User: A loop tyrosine juts into the binding site on my target, the 1,6-anhydro-N-acetylmuramyl-L-alanine amidase AmpD. How does my minibinder meet it?

Target: MLLDKGWLVEARRVPSSHYDCRPDDEKPSLLVVHNISLPPGEFGGPWIDALFTGTIDPDAHPFFAEIAHLRVSAHCLIRRDGEIVQYVPFDKRAWHAGVSNYQGRERCNDFSIGIELEGRIRWPIPMRSISS

Starting binder: MKKVKMSLETQIIVDLEILTALARGLADSDDPNFRYKVTFYDDGTVLIRDRRTGITYRGRRAPDITHPVSTYVPIFVFDPNDYEQ

Expert: A binder loop and strand surround that residue, Tyr102. The strand also pairs with the target's Leu31 and Val33, while a helix covers nearby hydrophobic residues. All structures and outcomes here are computed estimates, with nothing measured. Changes are always in the binder, and the residues they touch are the target's.

User: The first step changes leucine 16 to valine and phenylalanine 40 to lysine. Leu16, in the helix, touches target Leu8 and Ile115; Phe40, on a strand, touches Trp123 and Pro124.

Expert: Predicted affinity rises, making this the working design. Val16 meets target Met1, Leu8 and Ile84, while Lys40 only grazes the target. A smaller residue may seat the helix better, though either change could be responsible.

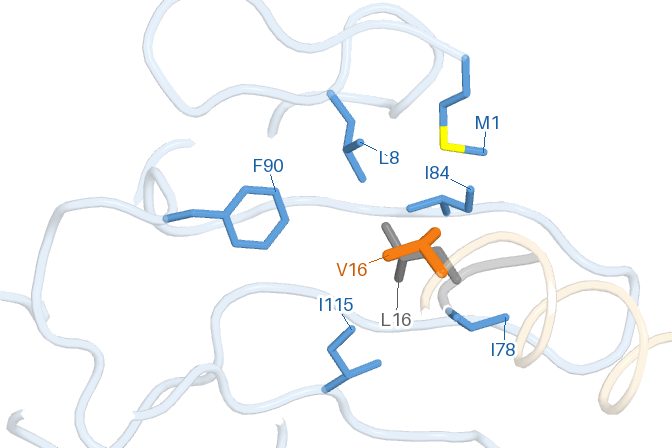
Leucine 16 to valine near Met1, Leu8 and Ile84, with the old side chain gray, the new orange and target residues blue. Dashes in these pictures mark polar contacts in a single prediction; the text follows the consensus of the predictions, so the two can differ.

User: What about leucine 8 to isoleucine, valine 16 to glutamate and valine 69 to leucine? Binder Leu8 touches Lys27 and Pro28, Val16 its hydrophobic patch, and loop residue Val69 touches Phe63.

Expert: Predicted affinity falls sharply, so none is kept. The binder shifts, Ile8 loses steady contact, and Leu69 meets Leu51 and Ile67. Glu16 is a likely culprit, bringing charge against Ile84 and close to the similarly charged Glu10.

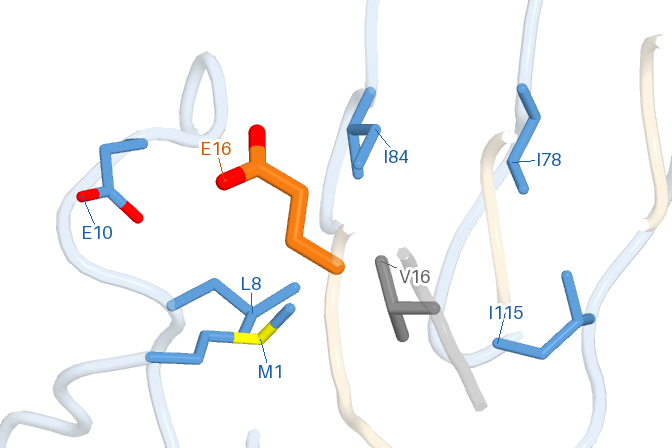
Valine 16 to glutamate, near target Glu10 and Ile84.

User: And isoleucine 65 to phenylalanine with valine 77 to glutamine? Loop residue Ile65 touches Val32, Ser100, Tyr102 and Cys108; strand residue Val77 touches Leu30, Val32 and Tyr102.

Expert: The pair is predicted to weaken binding greatly and is dropped. The binder moves, Phe65 trades Tyr102 for Ala97, and Gln77 retains only Tyr102. Added bulk or polarity probably disrupts this cluster.

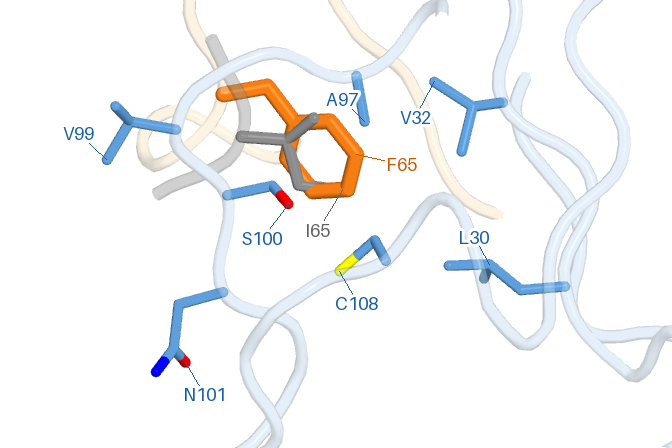
Isoleucine 65 to phenylalanine, near target Val32, Ala97 and Cys108.

User: In the helix, how about isoleucine 12 to valine and leucine 22 to isoleucine? Ile12 lies against Leu3, Phe90 and Ile113, and Leu22 against Trp123.

Expert: Predicted affinity falls steeply, and the working design stands. Val12 keeps only Phe90, while Ile22 still meets Trp123, suggesting that position 12 needs its reach.

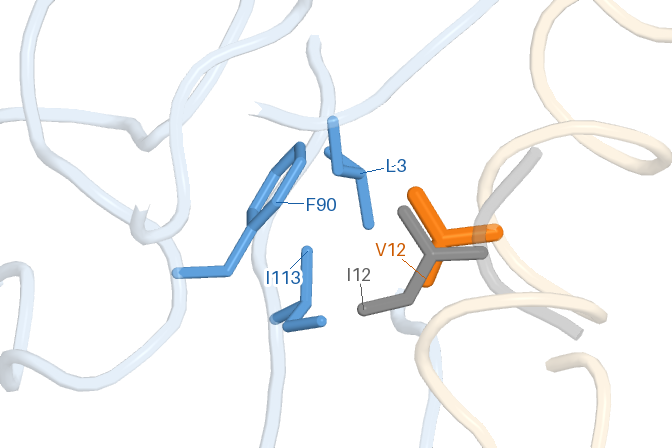
Isoleucine 12 to valine, near target Leu3, Phe90 and Ile113.

User: Suppose leucine 22 to isoleucine comes with tyrosine 41 to leucine and proline 80 to phenylalanine? Leu22 touches Trp123, Tyr41 has no steady partner, and loop residue Pro80 brushes Ser29.

Expert: This is predicted to strengthen binding, and all three carry forward. Ile22 adds Ile125, and Leu41 remains unengaged. Phe80 lies along Pro28 through Leu31 and forms a backbone hydrogen bond with Ser29. It plausibly contributes most, offering a broad ring and the backbone NH that proline lacks.

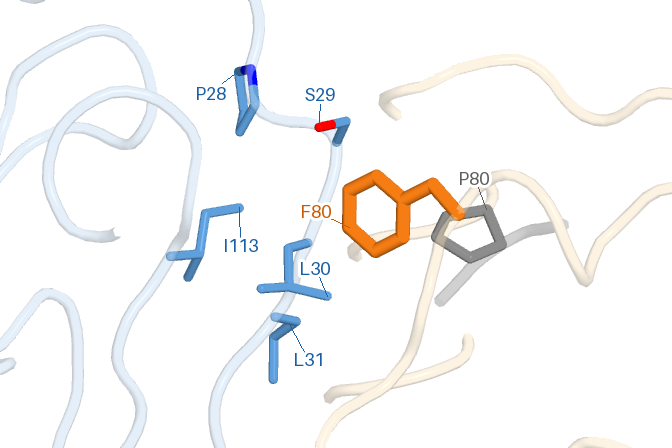
Proline 80 to phenylalanine, beside target Pro28 through Leu31.

User: What of histidine 67 to aspartate and isoleucine 75 to threonine? Loop residue His67 touches His34 and hydrogen-bonds to Glu116. Strand residue Ile75 pairs with Val33's backbone and touches His34, Asn35 and Trp123.

Expert: Predicted affinity holds about level, and neither is adopted. Thr75 touches Val32 and Val33 without the backbone bond. Asp67 hydrogen-bonds to His34, perhaps offsetting repulsion from Glu116.

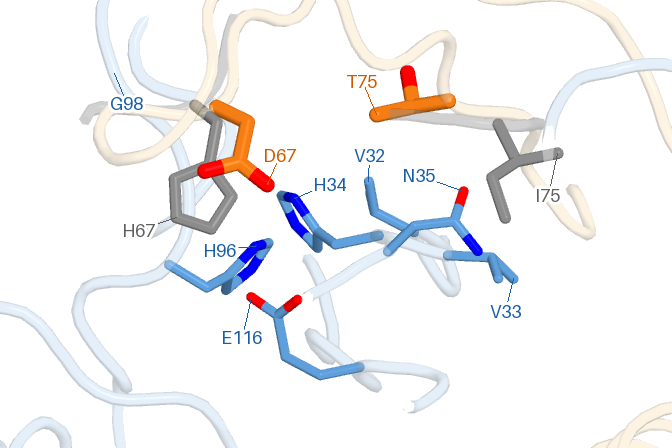
Isoleucine 75 to threonine and histidine 67 to aspartate, near target Val33, His34 and Glu116.

User: And threonine 39 to leucine with threonine 66 to asparagine? Strand residue Thr39 has no regular partner; loop residue Thr66 hydrogen-bonds to the backbone of Gly98 and Val99.

Expert: Predicted binding is essentially unchanged, so the working design stays. Leu39 finds no partner, and Asn66 keeps the same bonds, probably because they rely mostly on backbone atoms.

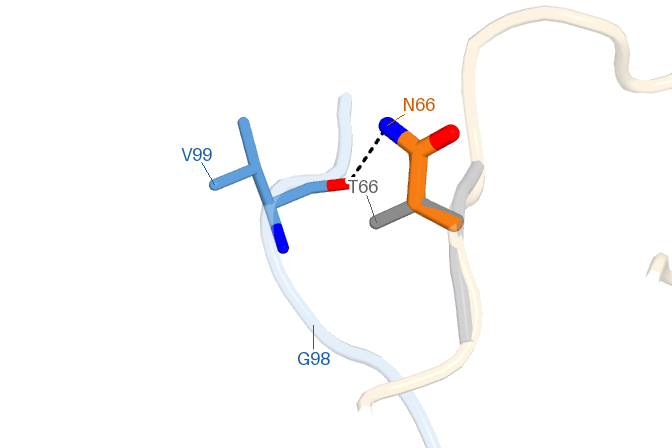
Threonine 66 to asparagine, beside target Gly98 and Val99.

User: How do lysine 40 to methionine and tyrosine 72 to valine fare? Lys40 now touches Pro124 and Pro126; loop residue Tyr72 touches Ile36 and hydrogen-bonds to Ser37's backbone.

Expert: Predicted affinity hardly moves, and neither is kept. Met40 meets Ile125 and Pro126, while Val72 disengages, suggesting that the tyrosine's contacts are dispensable.

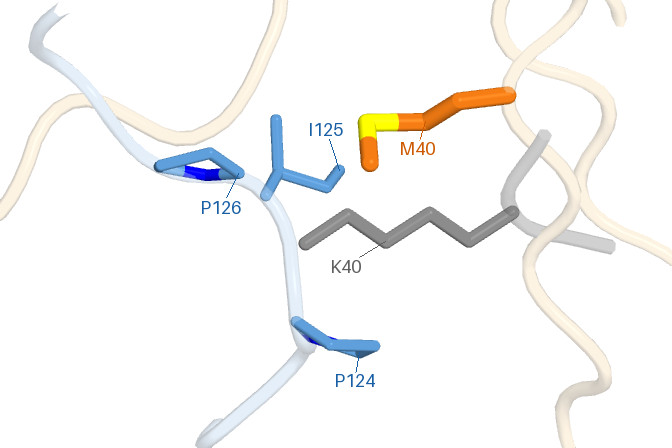
Lysine 40 to methionine near target Pro124, Ile125 and Pro126, with the old binder overlaid on the new pose.

User: Take lysine 40 to phenylalanine, isoleucine 75 to threonine and phenylalanine 80 to leucine. The old residues sit at Pro124 and Pro126, around Val33, and along Pro28 through Leu31, respectively.

Expert: Predicted affinity falls, and the set is discarded. Phe40 adds Trp123, Leu80 keeps the ring's partners, and Thr75 nearly loses contact. Looser strand pairing may be the cost, though no change is isolated.

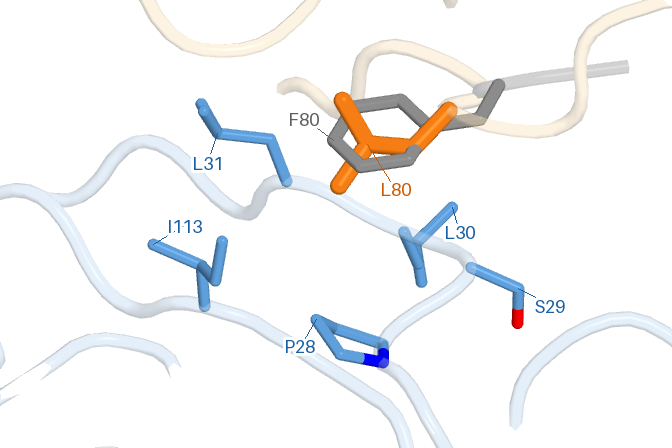
Phenylalanine 80 to leucine, beside target Pro28 through Leu31.

User: What if valine 69 to leucine accompanies isoleucine 75 to threonine? Val69 touches Phe63 and Ile67; Ile75 pairs with Val33.

Expert: Predicted binding stays much the same, and the working design remains. Leu69 meets Leu51 and Ile67. Here Thr75 keeps the backbone pairing and hydrogen-bonds to Asn35, possibly compensating for lost hydrophobic contact.

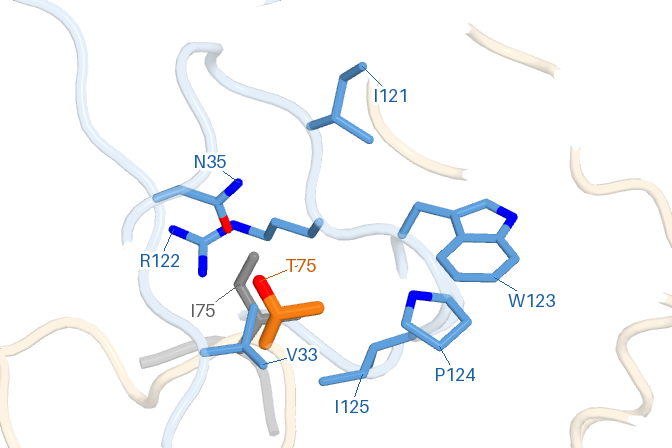
Isoleucine 75 to threonine, near target Val33, Asn35 and Trp123.

User: And lysine 5 to aspartate, isoleucine 75 to threonine and aspartate 79 to glycine? Lys5 is free in a loop, Ile75 pairs with Val33, and strand residue Asp79 hydrogen-bonds to Tyr102.

Expert: This step is predicted to weaken binding and is set aside. Asp5 and Gly79 have no steady partners, and Thr75 only skims the target. Since threonine is tolerated in some combinations, losing the Tyr102 bond or loosening the strand with glycine may tip the balance.

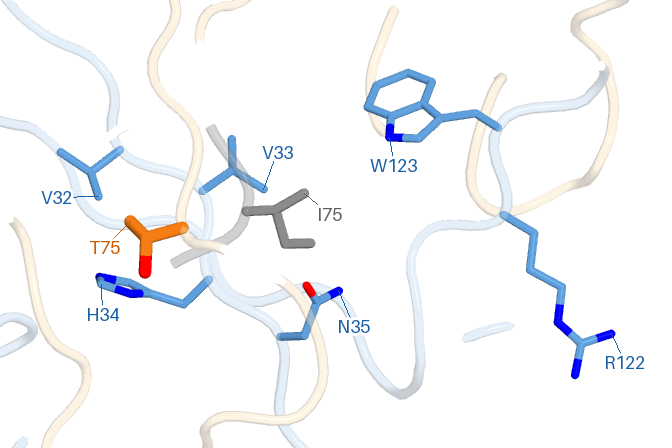
Isoleucine 75 to threonine, near target Val32, Val33 and His34.

User: Consider aspartate 15 to glutamate, alanine 23 to methionine and valine 77 to isoleucine. In the helix, Asp15 touches Leu31 and Ala23 touches Ile78; Val77 meets Leu30, Val32 and Tyr102.

Expert: There is little difference in predicted affinity, so none carries forward. Met23 additionally reaches Arg80 and Leu117, Glu15 eases off Leu31, and Ile77 keeps its partners. Gains and losses may cancel.

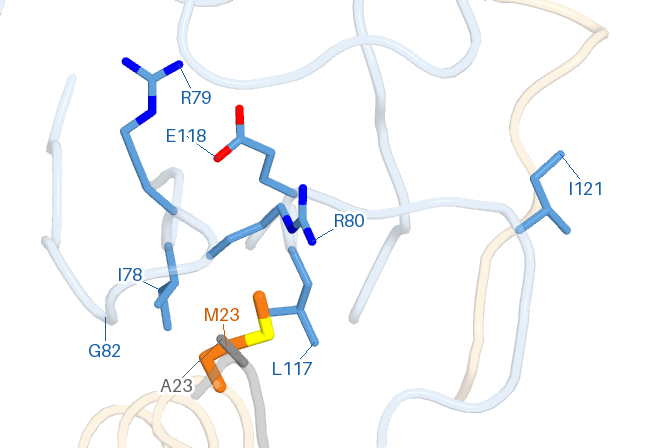
Alanine 23 to methionine, near target Ile78, Arg80 and Leu117.

User: What about valine 38 to methionine and proline 68 to leucine? Strand residue Val38 grazes Trp123; loop residue Pro68 touches Val72, His96, Ala97 and Gly98.

Expert: Predicted affinity rises, and both join the working design. Met38 rests against Trp123 and Pro124, while Leu68 gains Leu70 and a backbone hydrogen bond with His96. Replacing proline again frees an NH, although methionine's reach may also help.

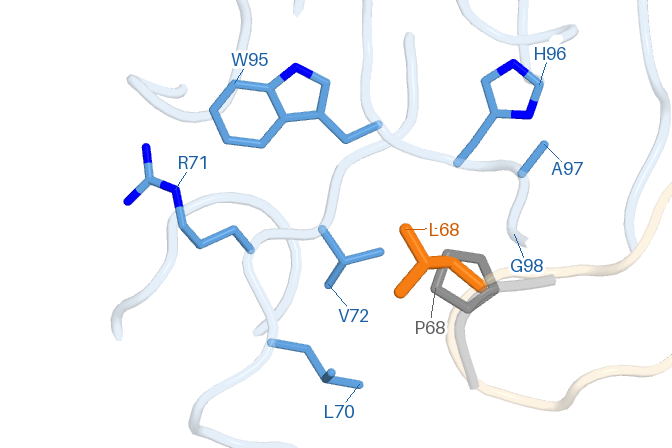
Proline 68 to leucine, near target Leu70, Val72 and His96.

User: And aspartate 28 to leucine, lysine 40 to isoleucine and alanine 62 to valine? Lys40 now brushes Met127; in the loops, Asp28 is unengaged and Ala62 touches Tyr102.

Expert: A large fall in predicted affinity rules them out. Leu28 stays unengaged, Ile40 meets Pro124 and Val62 keeps Tyr102. The contacts do not explain the loss.

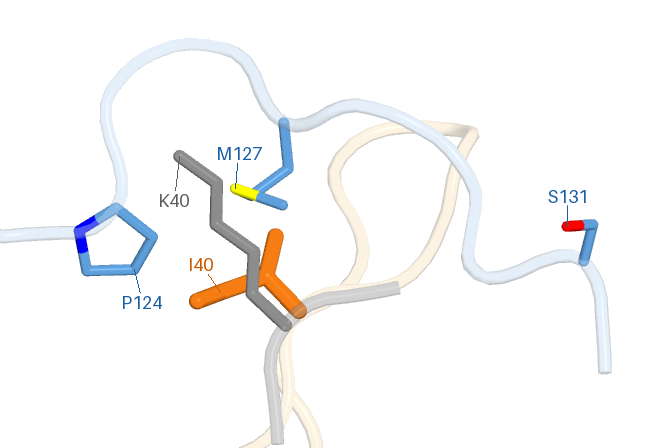
Lysine 40 to isoleucine, near target Pro124 and Met127.

User: How about leucine 19 to phenylalanine with valine 69 to isoleucine? Helix residue Leu19 touches Val33, Ile115 and Leu117; Val69 now touches Leu51, Ile67 and Val72.

Expert: Together they are predicted to weaken binding severely, so both are dropped. Phe19 loses Ile115, and Ile69 loses Ile67. The rigid ring may fit poorly against the target's strands, though position 69 could share the blame.

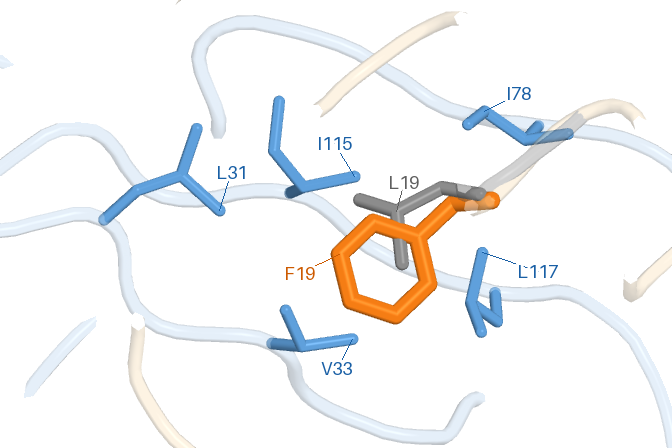
Leucine 19 to phenylalanine, near target Val33, Ile115 and Leu117.

User: What of isoleucine 13 to leucine, valine 16 to phenylalanine and phenylalanine 78 to tryptophan? Helix residue Ile13 touches Met1 through Leu3, Val16 touches target Met1, Leu8 and Ile84, and Phe78 pairs with Leu31.

Expert: Predicted affinity falls, and none is retained. Leu13 and Trp78 keep the same partners, while Phe16 adds others, including Cys76, Phe90 and Ile115. Those extra contacts may reflect crowding, but the cause is uncertain.

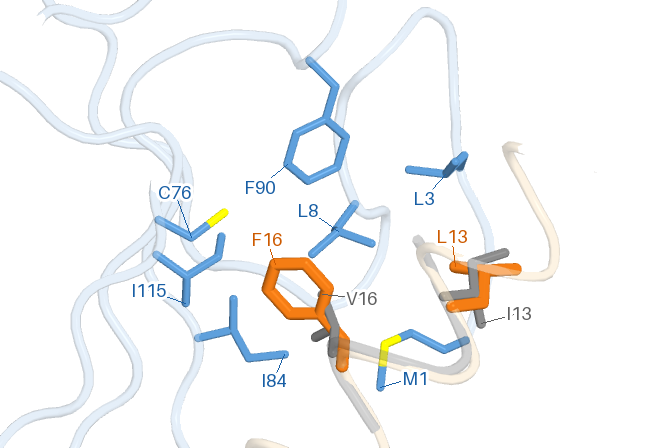
Valine 16 to phenylalanine and isoleucine 13 to leucine, near target Met1, Leu3, Ile84 and Phe90.

User: Which design is best overall?

Expert: It is the working design with Val16, Ile22, Met38, Lys40, Leu41, Leu68 and Phe80, whose predicted affinity is far above the start's, with a confidently modelled interface.

Final binder: MKKVKMSLETQIIVDVEILTAIARGLADSDDPNFRYKMTKLDDGTVLIRDRRTGITYRGRRAPDITHLVSTYVPIFVFDFNDYEQ

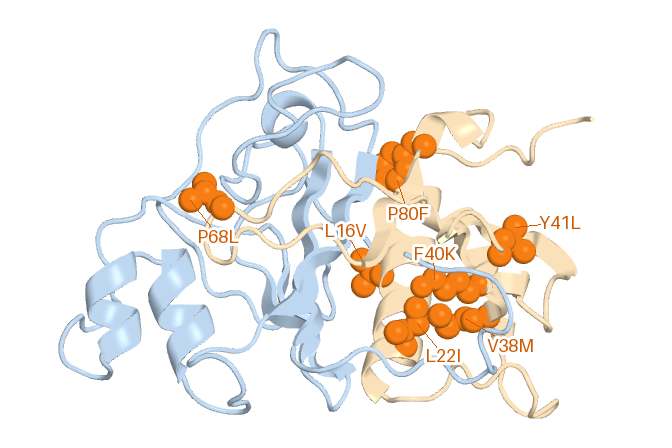
The final complex, with the target pale blue, the binder pale orange and side chains differing from the start as orange spheres.

User: What does this target want from a binder?

Expert: The predictions favor an aliphatic helix face, with Ile12 reaching target Phe90 and Ile113, a compact Val16, and Leu19 against Ile115. They favor a strand paired with target Leu31 and Val33, with the binder's aliphatic Ile65 and Val77 and hydrogen-bonding Asp79 around Tyr102. At binder positions 68 and 80, they prefer hydrophobic residues able to donate a backbone hydrogen bond over proline. Positions 66 and 72 appear more forgiving.

They argue against negative charge at 16, shortening at 12, aromatic rings at 16, 19 or 65, glutamine at 77 and glycine at 79. Because every step combines changes, each preference remains an inference.